# Nanobody swaps against a Bacillaceae IDEAL domain-containing protein

The target was an IDEAL domain-containing protein from Bacillaceae, or possibly one domain of it. Its site lay mostly on helices and mixed aliphatic side chains with polar and charged ones.

Target sequence: MTVNHGGSLGMNYFLSYINLILVSRNCSLKQARDLTMELFFKNNIDQYGKETYERFMEAYRELEQKEV

Starting nanobody (VHH): EVQLQASGGGLVQAGGSLRLSCAASGRTLIILEMAWFRQAPGKEREFVTAISTITGSTSYTDSVKGRFTISRDNAKNTVYLEMNSLKPEDTAVYYCATPVVVFDRIPTTPEQYNYWGQGTQVTVSS

Here is the predicted structure of the unmutated complex.
């Protein structure tokens, strides 16, 4: 994984992470977002740097649009 | 669970065209990518084409490049396969499929796809 193609974790990683939670927990998208914040980010937006959080939020926003 | 419904198959003469549709419905899974596979009698299921619903990136197997076009209509949660210049070799049951996990590259093996439609028959006569 390259940094500018995915030097931090990329959008595809978080799309997949959230989707796996949705399938395994049979939960809402908002619940999956909260679980990702707790389990991956330790409830800290800066846990892995600003860019990683931005990729997660991009993935979440994309999924939120498709859910509607 | 997600459900995939493939439709649009039929009998067509060589050189003709068909448009297949794959409609997705369901509650918890978000469709990130959709692929078409086909299976001719006595053969294994083979990759035809796929589209990322996120980036719009597409992939095509060599034998259909220039003849088939995959597209997505977000408003209908549906993926289309426009098949032109059809050949008898294109005769198969066409299946749509979607994965739970997306990759940097569109996956081309059936084992990478988690949910499958029932398929629609395409028959191309000479």
């Amino acid at each position: 994984m390259t940094v500018n193609h995915g030097g931090s974790l990329g959008m595809n990683y978080f799309l997949s992470y959230i989707n796996l939670i949705l399938v395994s927990r049979n939960c809402s998208l908002k619940q999956a977002r909260d679980l990702t914040m707790e389990l991956f980010f330790k409830n800290n937006i800066d846990q892995y740097g600003k860019e990683t959080y931005e990729r997660f939020m991009e993935a979440y926003r994309e999924l939120e649009q498709k859910e509607v | 669970e997600v459900q995939l419904q493939a439709s649009g198959g039929g009998l067509v003469q060589a050189g003709g065209s068909l448009r297949l549709s794959c409609a997705a419905s369901g509650r918890t899974l978000i469709i990130l990518e959709m692929a078409w596979f086909r299976q001719a009698p006595g053969k294994e299921r083979e990759f035809v084409t796929a589209i990322s619903t996120i980036t719009g990136s597409t992939s095509y197997t060599d034998s259909v490049k220039g003849r088939f076009t995959i597209s997505r209509d977000n408003a209908k949660n549906t993926v289309y396969l426009e098949m032109n210049s059809l050949k008898p070799e294109d005769t198969a049951v066409y299946y749509c499929a979607t994965p739970v996990v997306v990759f940097d590259r569109i996956p081309t093996t059936p084992e990478q796809y988690n949910y499958w439609g029932q398929g629609t028959q395409v028959t191309v006569s000479s």

Numbering runs sequentially along each chain, without an antibody scheme. At the start, the binder's CDR1 touched target Leu15, Asn19, Leu63 and Lys66, CDR2 met target Leu15, Glu62 and Lys66, and CDR3 lay along the helix spanning target Asn12 to Val23. All structures were predicted, and every verdict on binding came from scoring their interfaces, not from measurement.

## Asp104→Gly

With Asp104→Gly in CDR3, the design underperformed the starting nanobody in silico. Aspartate had only grazed target Asn12, and glycine made no lasting contact. Binder Phe103 gained packing on target Tyr13 and Ser16, but binder Ile30, Val100 and Val102 lost contacts, perhaps because glycine loosened the loop.

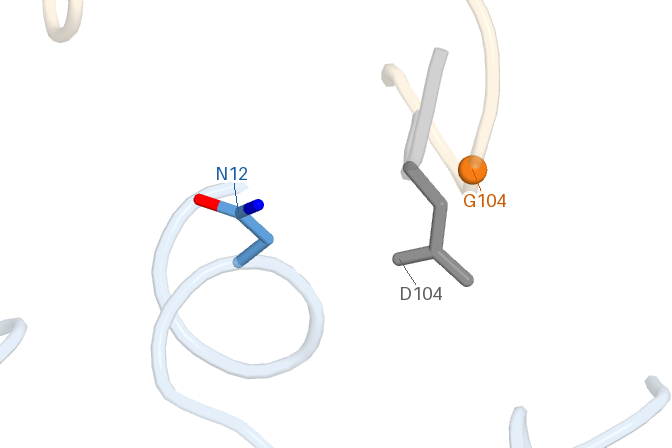
Asp104→Gly near target Asn12, with the old side chain in gray, the new residue in orange and the target in blue. Each close-up shows one of several predicted models, with close polar atoms joined by dashes; the description keeps to bonds found in a majority of the models.

## Ile30→Tyr/Asp104→Gly

Ile30→Tyr/Asp104→Gly gave a poorer predicted binder than the start. In CDR1, Ile30 had rested against target Leu63 and Lys66, its backbone hydrogen-bonded to target Asn19. The variant could not be placed reliably. Tyrosine may have been too bulky, but the glycine swap was already unfavorable alone.

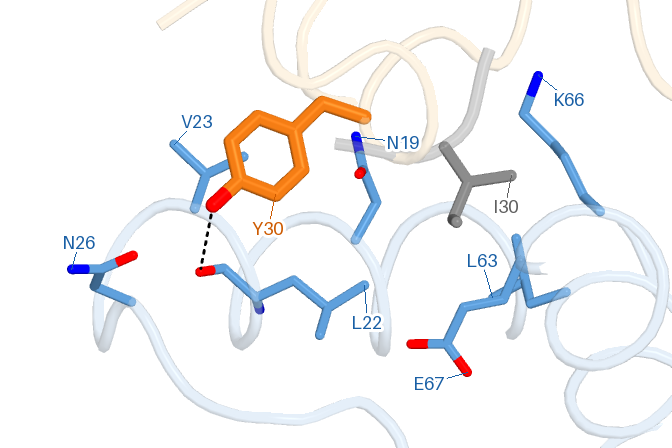
Ile30→Tyr among target residues including Asn19, Leu63 and Lys66.

## Ile31→Val/Val102→Ile

Computed binding went up with Ile31→Val/Val102→Ile, making this the best design so far. CDR1 position 31 only brushed target Lys66 before and after. In CDR3, Ile102 kept the contact with target Asn12 and the backbone hydrogen bond to target Ser16, and also reached target Leu15. Burying an extra methyl group plausibly helped, although neither swap was tested alone. Both were carried forward.

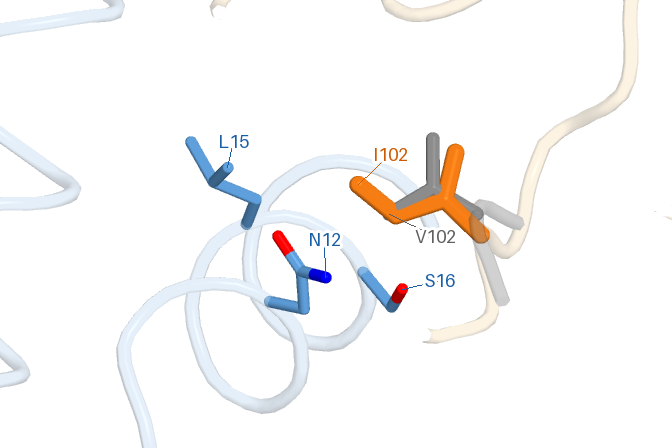
Val102→Ile beside target Asn12, Leu15 and Ser16.

## Leu32→Tyr

The Leu32→Tyr design was predicted to bind far more weakly than the best design so far. This CDR1 leucine had sat against target Leu15 and Asn19, and no dependable pose emerged with tyrosine. The space probably could not accept a long, rigid ring with a polar tip.

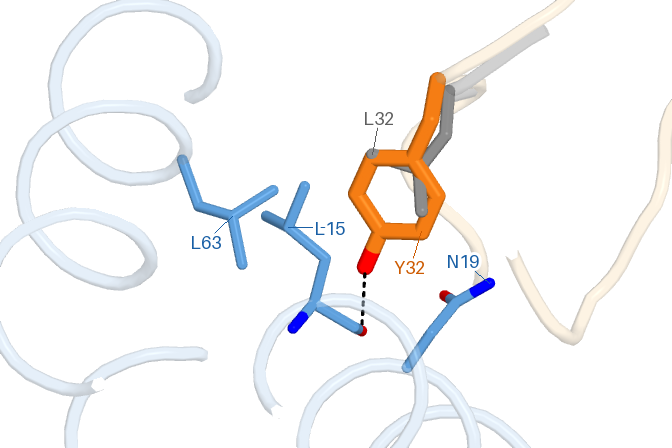
Leu32→Tyr with target Leu15, Asn19 and Leu63.

## Val100→Pro

Val100→Pro in CDR3 was far inferior by the score. Valine had packed against target Asn19, Leu20 and Val23. Proline retained the backbone hydrogen bond to Asn19 but packed only on Leu20, and binder Asp104 lost a hydrogen bond it had by then formed with target Asn12. The ring likely covered the helix less well and constrained the loop.

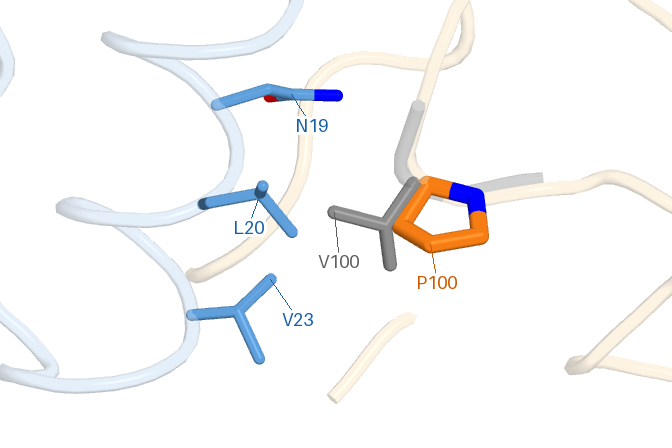
Val100→Pro facing target Asn19, Leu20 and Val23.

## Thr53→Lys

Thr53→Lys in CDR2 left computed binding about unchanged and was not kept. Threonine's hydrogen bond to target Lys66 disappeared, and the new lysine found no steady partner. The pose shifted: binder Arg27 engaged target Leu22 and Cys27, while binder Leu29 and Ile30 lost packing. These gains and losses may have cancelled.

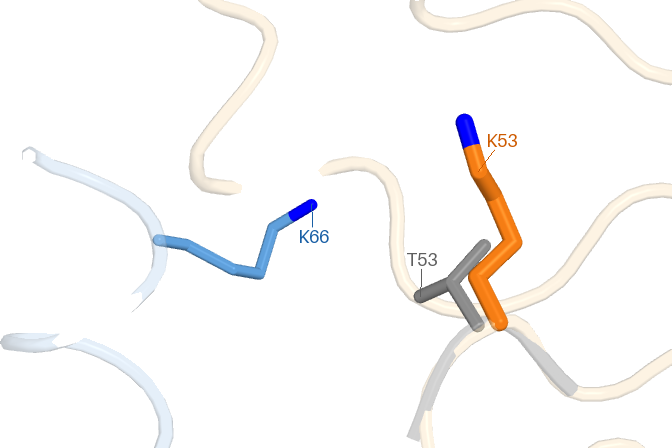
Thr53→Lys near target Lys66.

## Val101→Ile/Asp104→Gly

Computed binding went down sharply with Val101→Ile/Asp104→Gly. In a shifted pose, CDR3 position 101 left target Ser16 and Leu20 for Leu15 and Leu63. Binder position 104 lost its hydrogen bond to target Asn12, and binder Ile30 and Thr53 lost contacts with target Lys66. Extra bulk in a more flexible loop may have displaced CDR3, but isoleucine's share was not isolated.

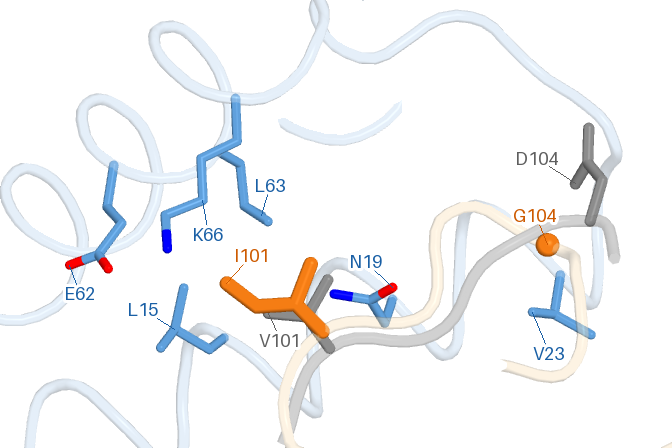
Val101→Ile/Asp104→Gly, with the old binder laid onto the new pose near target Leu15, Val23 and Leu63.

## Ile30→Leu

Ile30→Leu outperformed the best design so far in silico and was carried forward. Leucine kept the backbone hydrogen bond to target Asn19 and the contact with Leu22, but exchanged target Leu29, Leu63 and Lys66 for Val23. Binder Leu29 moved onto the vacated patch. Binder Arg27 gained hydrogen bonds to the backbone of target Leu22 and Cys27, while binder Thr53 lost its bond to target Lys66. Moving the side chain's branch point apparently let CDR1 settle more favorably.

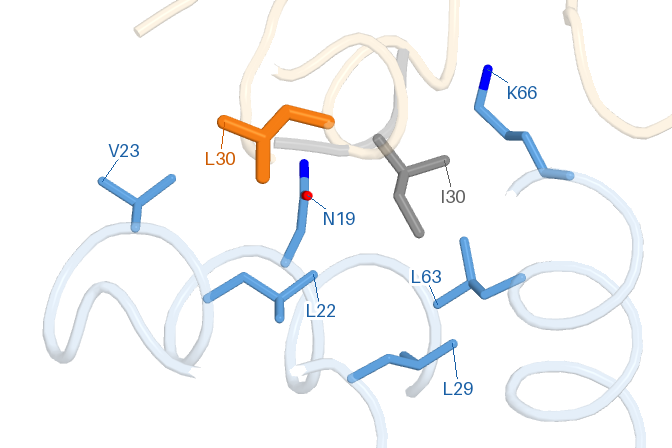
Ile30→Leu among target Asn19, Leu22, Val23, Leu29, Leu63 and Lys66.

## Leu29→Phe

Leu29→Phe in CDR1 made a poorer predicted binder. The binder's leucine had nestled among target Leu22, Leu29, Leu63, Lys66 and Glu67. Phenylalanine no longer touched target Leu29 or Leu63, and binder Thr28 lost its backbone hydrogen bond to target Lys66. The flat ring seemed to fit this patch less well.

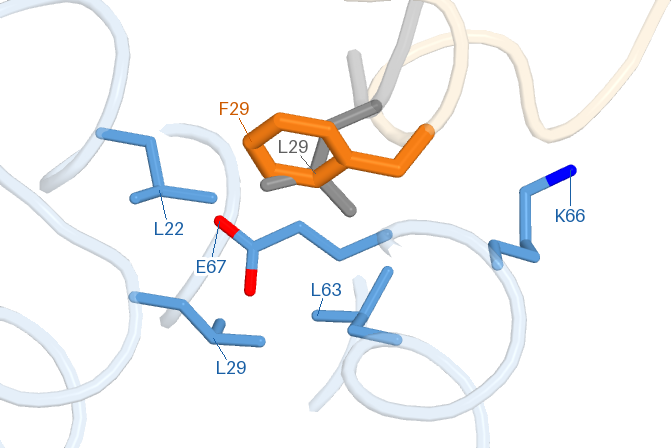
Binder Leu29→Phe with target Leu22, Leu29, Leu63, Lys66 and Glu67.

## Val100→Arg

Val100→Arg underperformed heavily in silico. Valine had covered target Asn19, Leu20 and Val23, whereas the arginine design had no trustworthy placement. A long, charged side chain was probably hard to accommodate on this largely nonpolar surface.

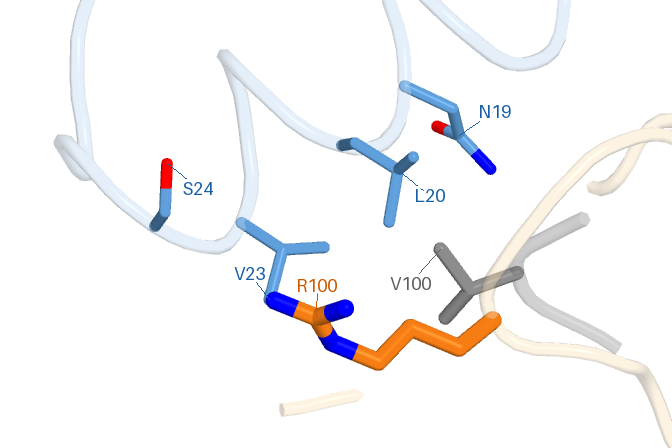
Val100→Arg laid onto the earlier design's pose, beside target Asn19, Leu20, Val23 and Ser24.

## Leu29→Trp/Pro99→Thr

Leu29→Trp/Pro99→Thr was predicted to bind much more weakly, and its pose was uncertain. Binder Leu29 had filled the patch around target Leu22 and Leu63, while Pro99 in CDR3 scarcely met target Asn19. Tryptophan may have overfilled the patch, or losing proline may have reshaped CDR3; the effects were not separated.

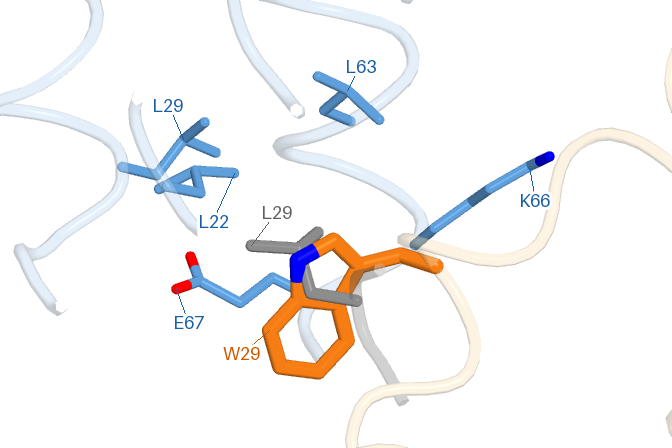
Binder Leu29→Trp among target residues including Leu22, Leu29 and Leu63.

## Ile102→Asp

Ile102→Asp produced a far poorer predicted binder. Isoleucine had lain against target Asn12 and Leu15, and no reliable complex was modelled with aspartate. The likely costs were lost hydrophobic contact and stripping water from a carboxylate beside a leucine.

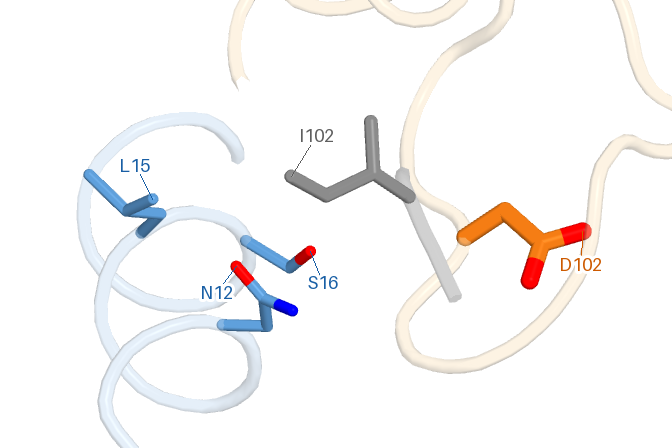
Ile102→Asp beside target Asn12, Leu15 and Ser16.

## Pro107→Asn

Pro107→Asn was superior by the score and became the best design so far. Neither residue at this CDR3 position made steady contact with the target, so local contacts did not explain the gain. Binder Arg27 did add a hydrogen bond to target Asn26, possibly through an indirect adjustment.

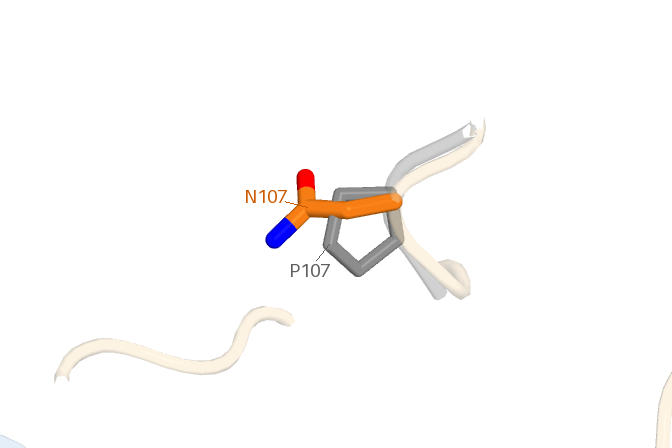
Pro107→Asn, with no target residue close enough to be drawn.

## Leu29→Val

Leu29→Val roughly matched the best design so far in silico, and leucine stayed. Valine still touched target Leu63 and Glu67 but gave up target Leu22, Leu29 and Lys66, and binder Arg27 lost its bond to target Asn26. Despite those losses, a smaller aliphatic residue appeared tolerable here.

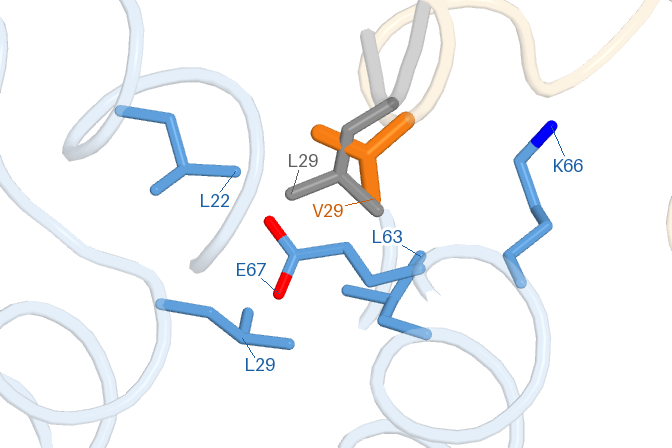
Binder Leu29→Val with target Leu22, Leu29, Leu63, Lys66 and Glu67.

## Leu30→Asn/Ile54→Glu

With Leu30→Asn/Ile54→Glu, computed binding fell steeply and no convincing pose remained. Binder Leu30 had covered target Leu22 and Val23, and Ile54 in CDR2 had met target Leu15, Glu62 and Lys66. Both swaps put polar groups against hydrophobic residues, and glutamate may also have repelled target Glu62. Either could have driven the loss.

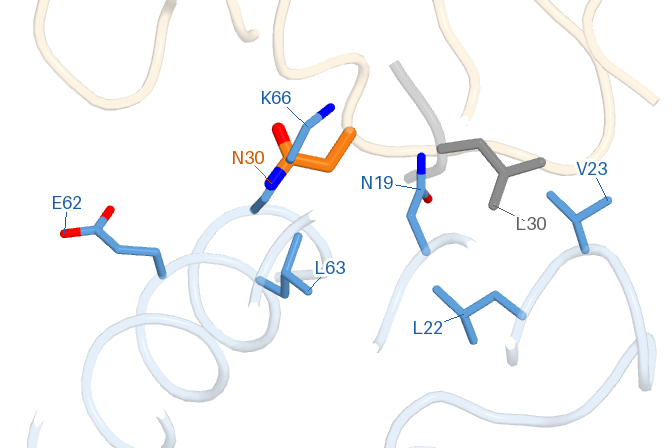
Leu30→Asn laid onto the earlier design's pose, near target Asn19, Leu22 and Val23.

## Arg27→Leu

Arg27→Leu in CDR1 was inferior by the score. Arginine had leaned on target Leu22 and hydrogen-bonded to target Asn26 and the backbone of Leu22 and Cys27. Leucine held no steady contact, presumably because it lacked both the reach and the side-chain hydrogen-bond donors.

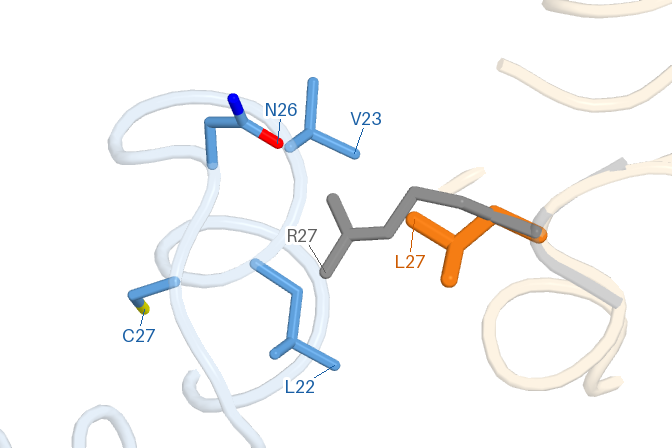
Arg27→Leu near target Leu22, Val23, Asn26 and Cys27.

## Leu30→Gln

The Leu30→Gln design was predicted to bind more weakly. Glutamine preserved the backbone hydrogen bond to target Asn19 but left target Leu22 and Val23 for Leu63. Binder Arg27 also lost its bonds to target Leu22 and Asn26. An amide probably suited the nonpolar patch poorly, prompting CDR1 to rearrange.

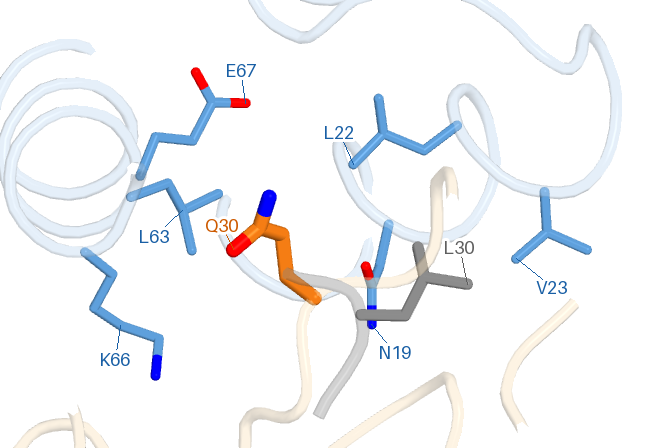
Leu30→Gln among target residues including Asn19, Leu22, Val23 and Leu63.

## Ile30→Leu/Ile31→Val/Val102→Ile/Pro107→Asn

The best design overall combined these four swaps. It was predicted to bind far more tightly than the start, with a confidently modelled interface.

Final sequence: EVQLQASGGGLVQAGGSLRLSCAASGRTLLVLEMAWFRQAPGKEREFVTAISTITGSTSYTDSVKGRFTISRDNAKNTVYLEMNSLKPEDTAVYYCATPVVIFDRINTTPEQYNYWGQGTQVTVSS

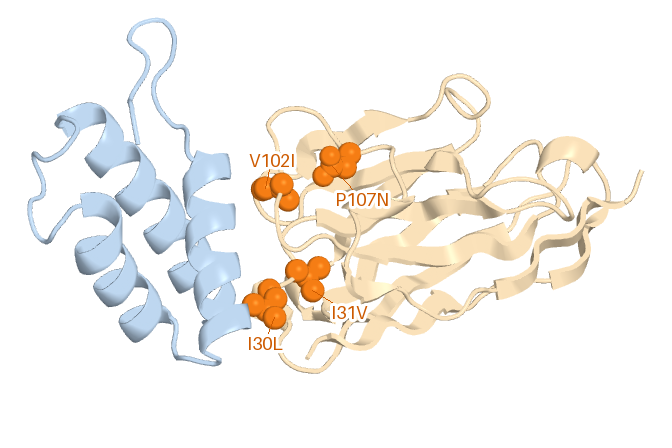
The whole final complex, with the target pale blue, the binder pale orange and side chains that differ from the start as orange spheres.

The predictions favored aliphatic side chains on the target's helices, around hydrogen bonds from the binder's backbone to target Ser16, Asn19 and Lys66. In CDR1, that meant leucine or valine at 29, Leu30 on target Leu22 and Val23, and Leu32 on target Leu15. Binder Ile54 and Ile102 also met Leu15, while binder Val100 and Val101 covered target Leu20. Polar side chains suited the edges, with binder Arg27 at the loop holding target Asn26 and Cys27, and binder Asp104 at target Asn12. Asparagine was preferred to proline at binder position 107, for unclear reasons.

The predictions disfavored aromatic rings at binder positions 29 and 32, glutamine at 30, proline or arginine at 100, aspartate at 102, leucine at 27 and glycine at 104. Within the packed core, they rewarded only modest changes of aliphatic shape, and penalized added charge or aromatic bulk.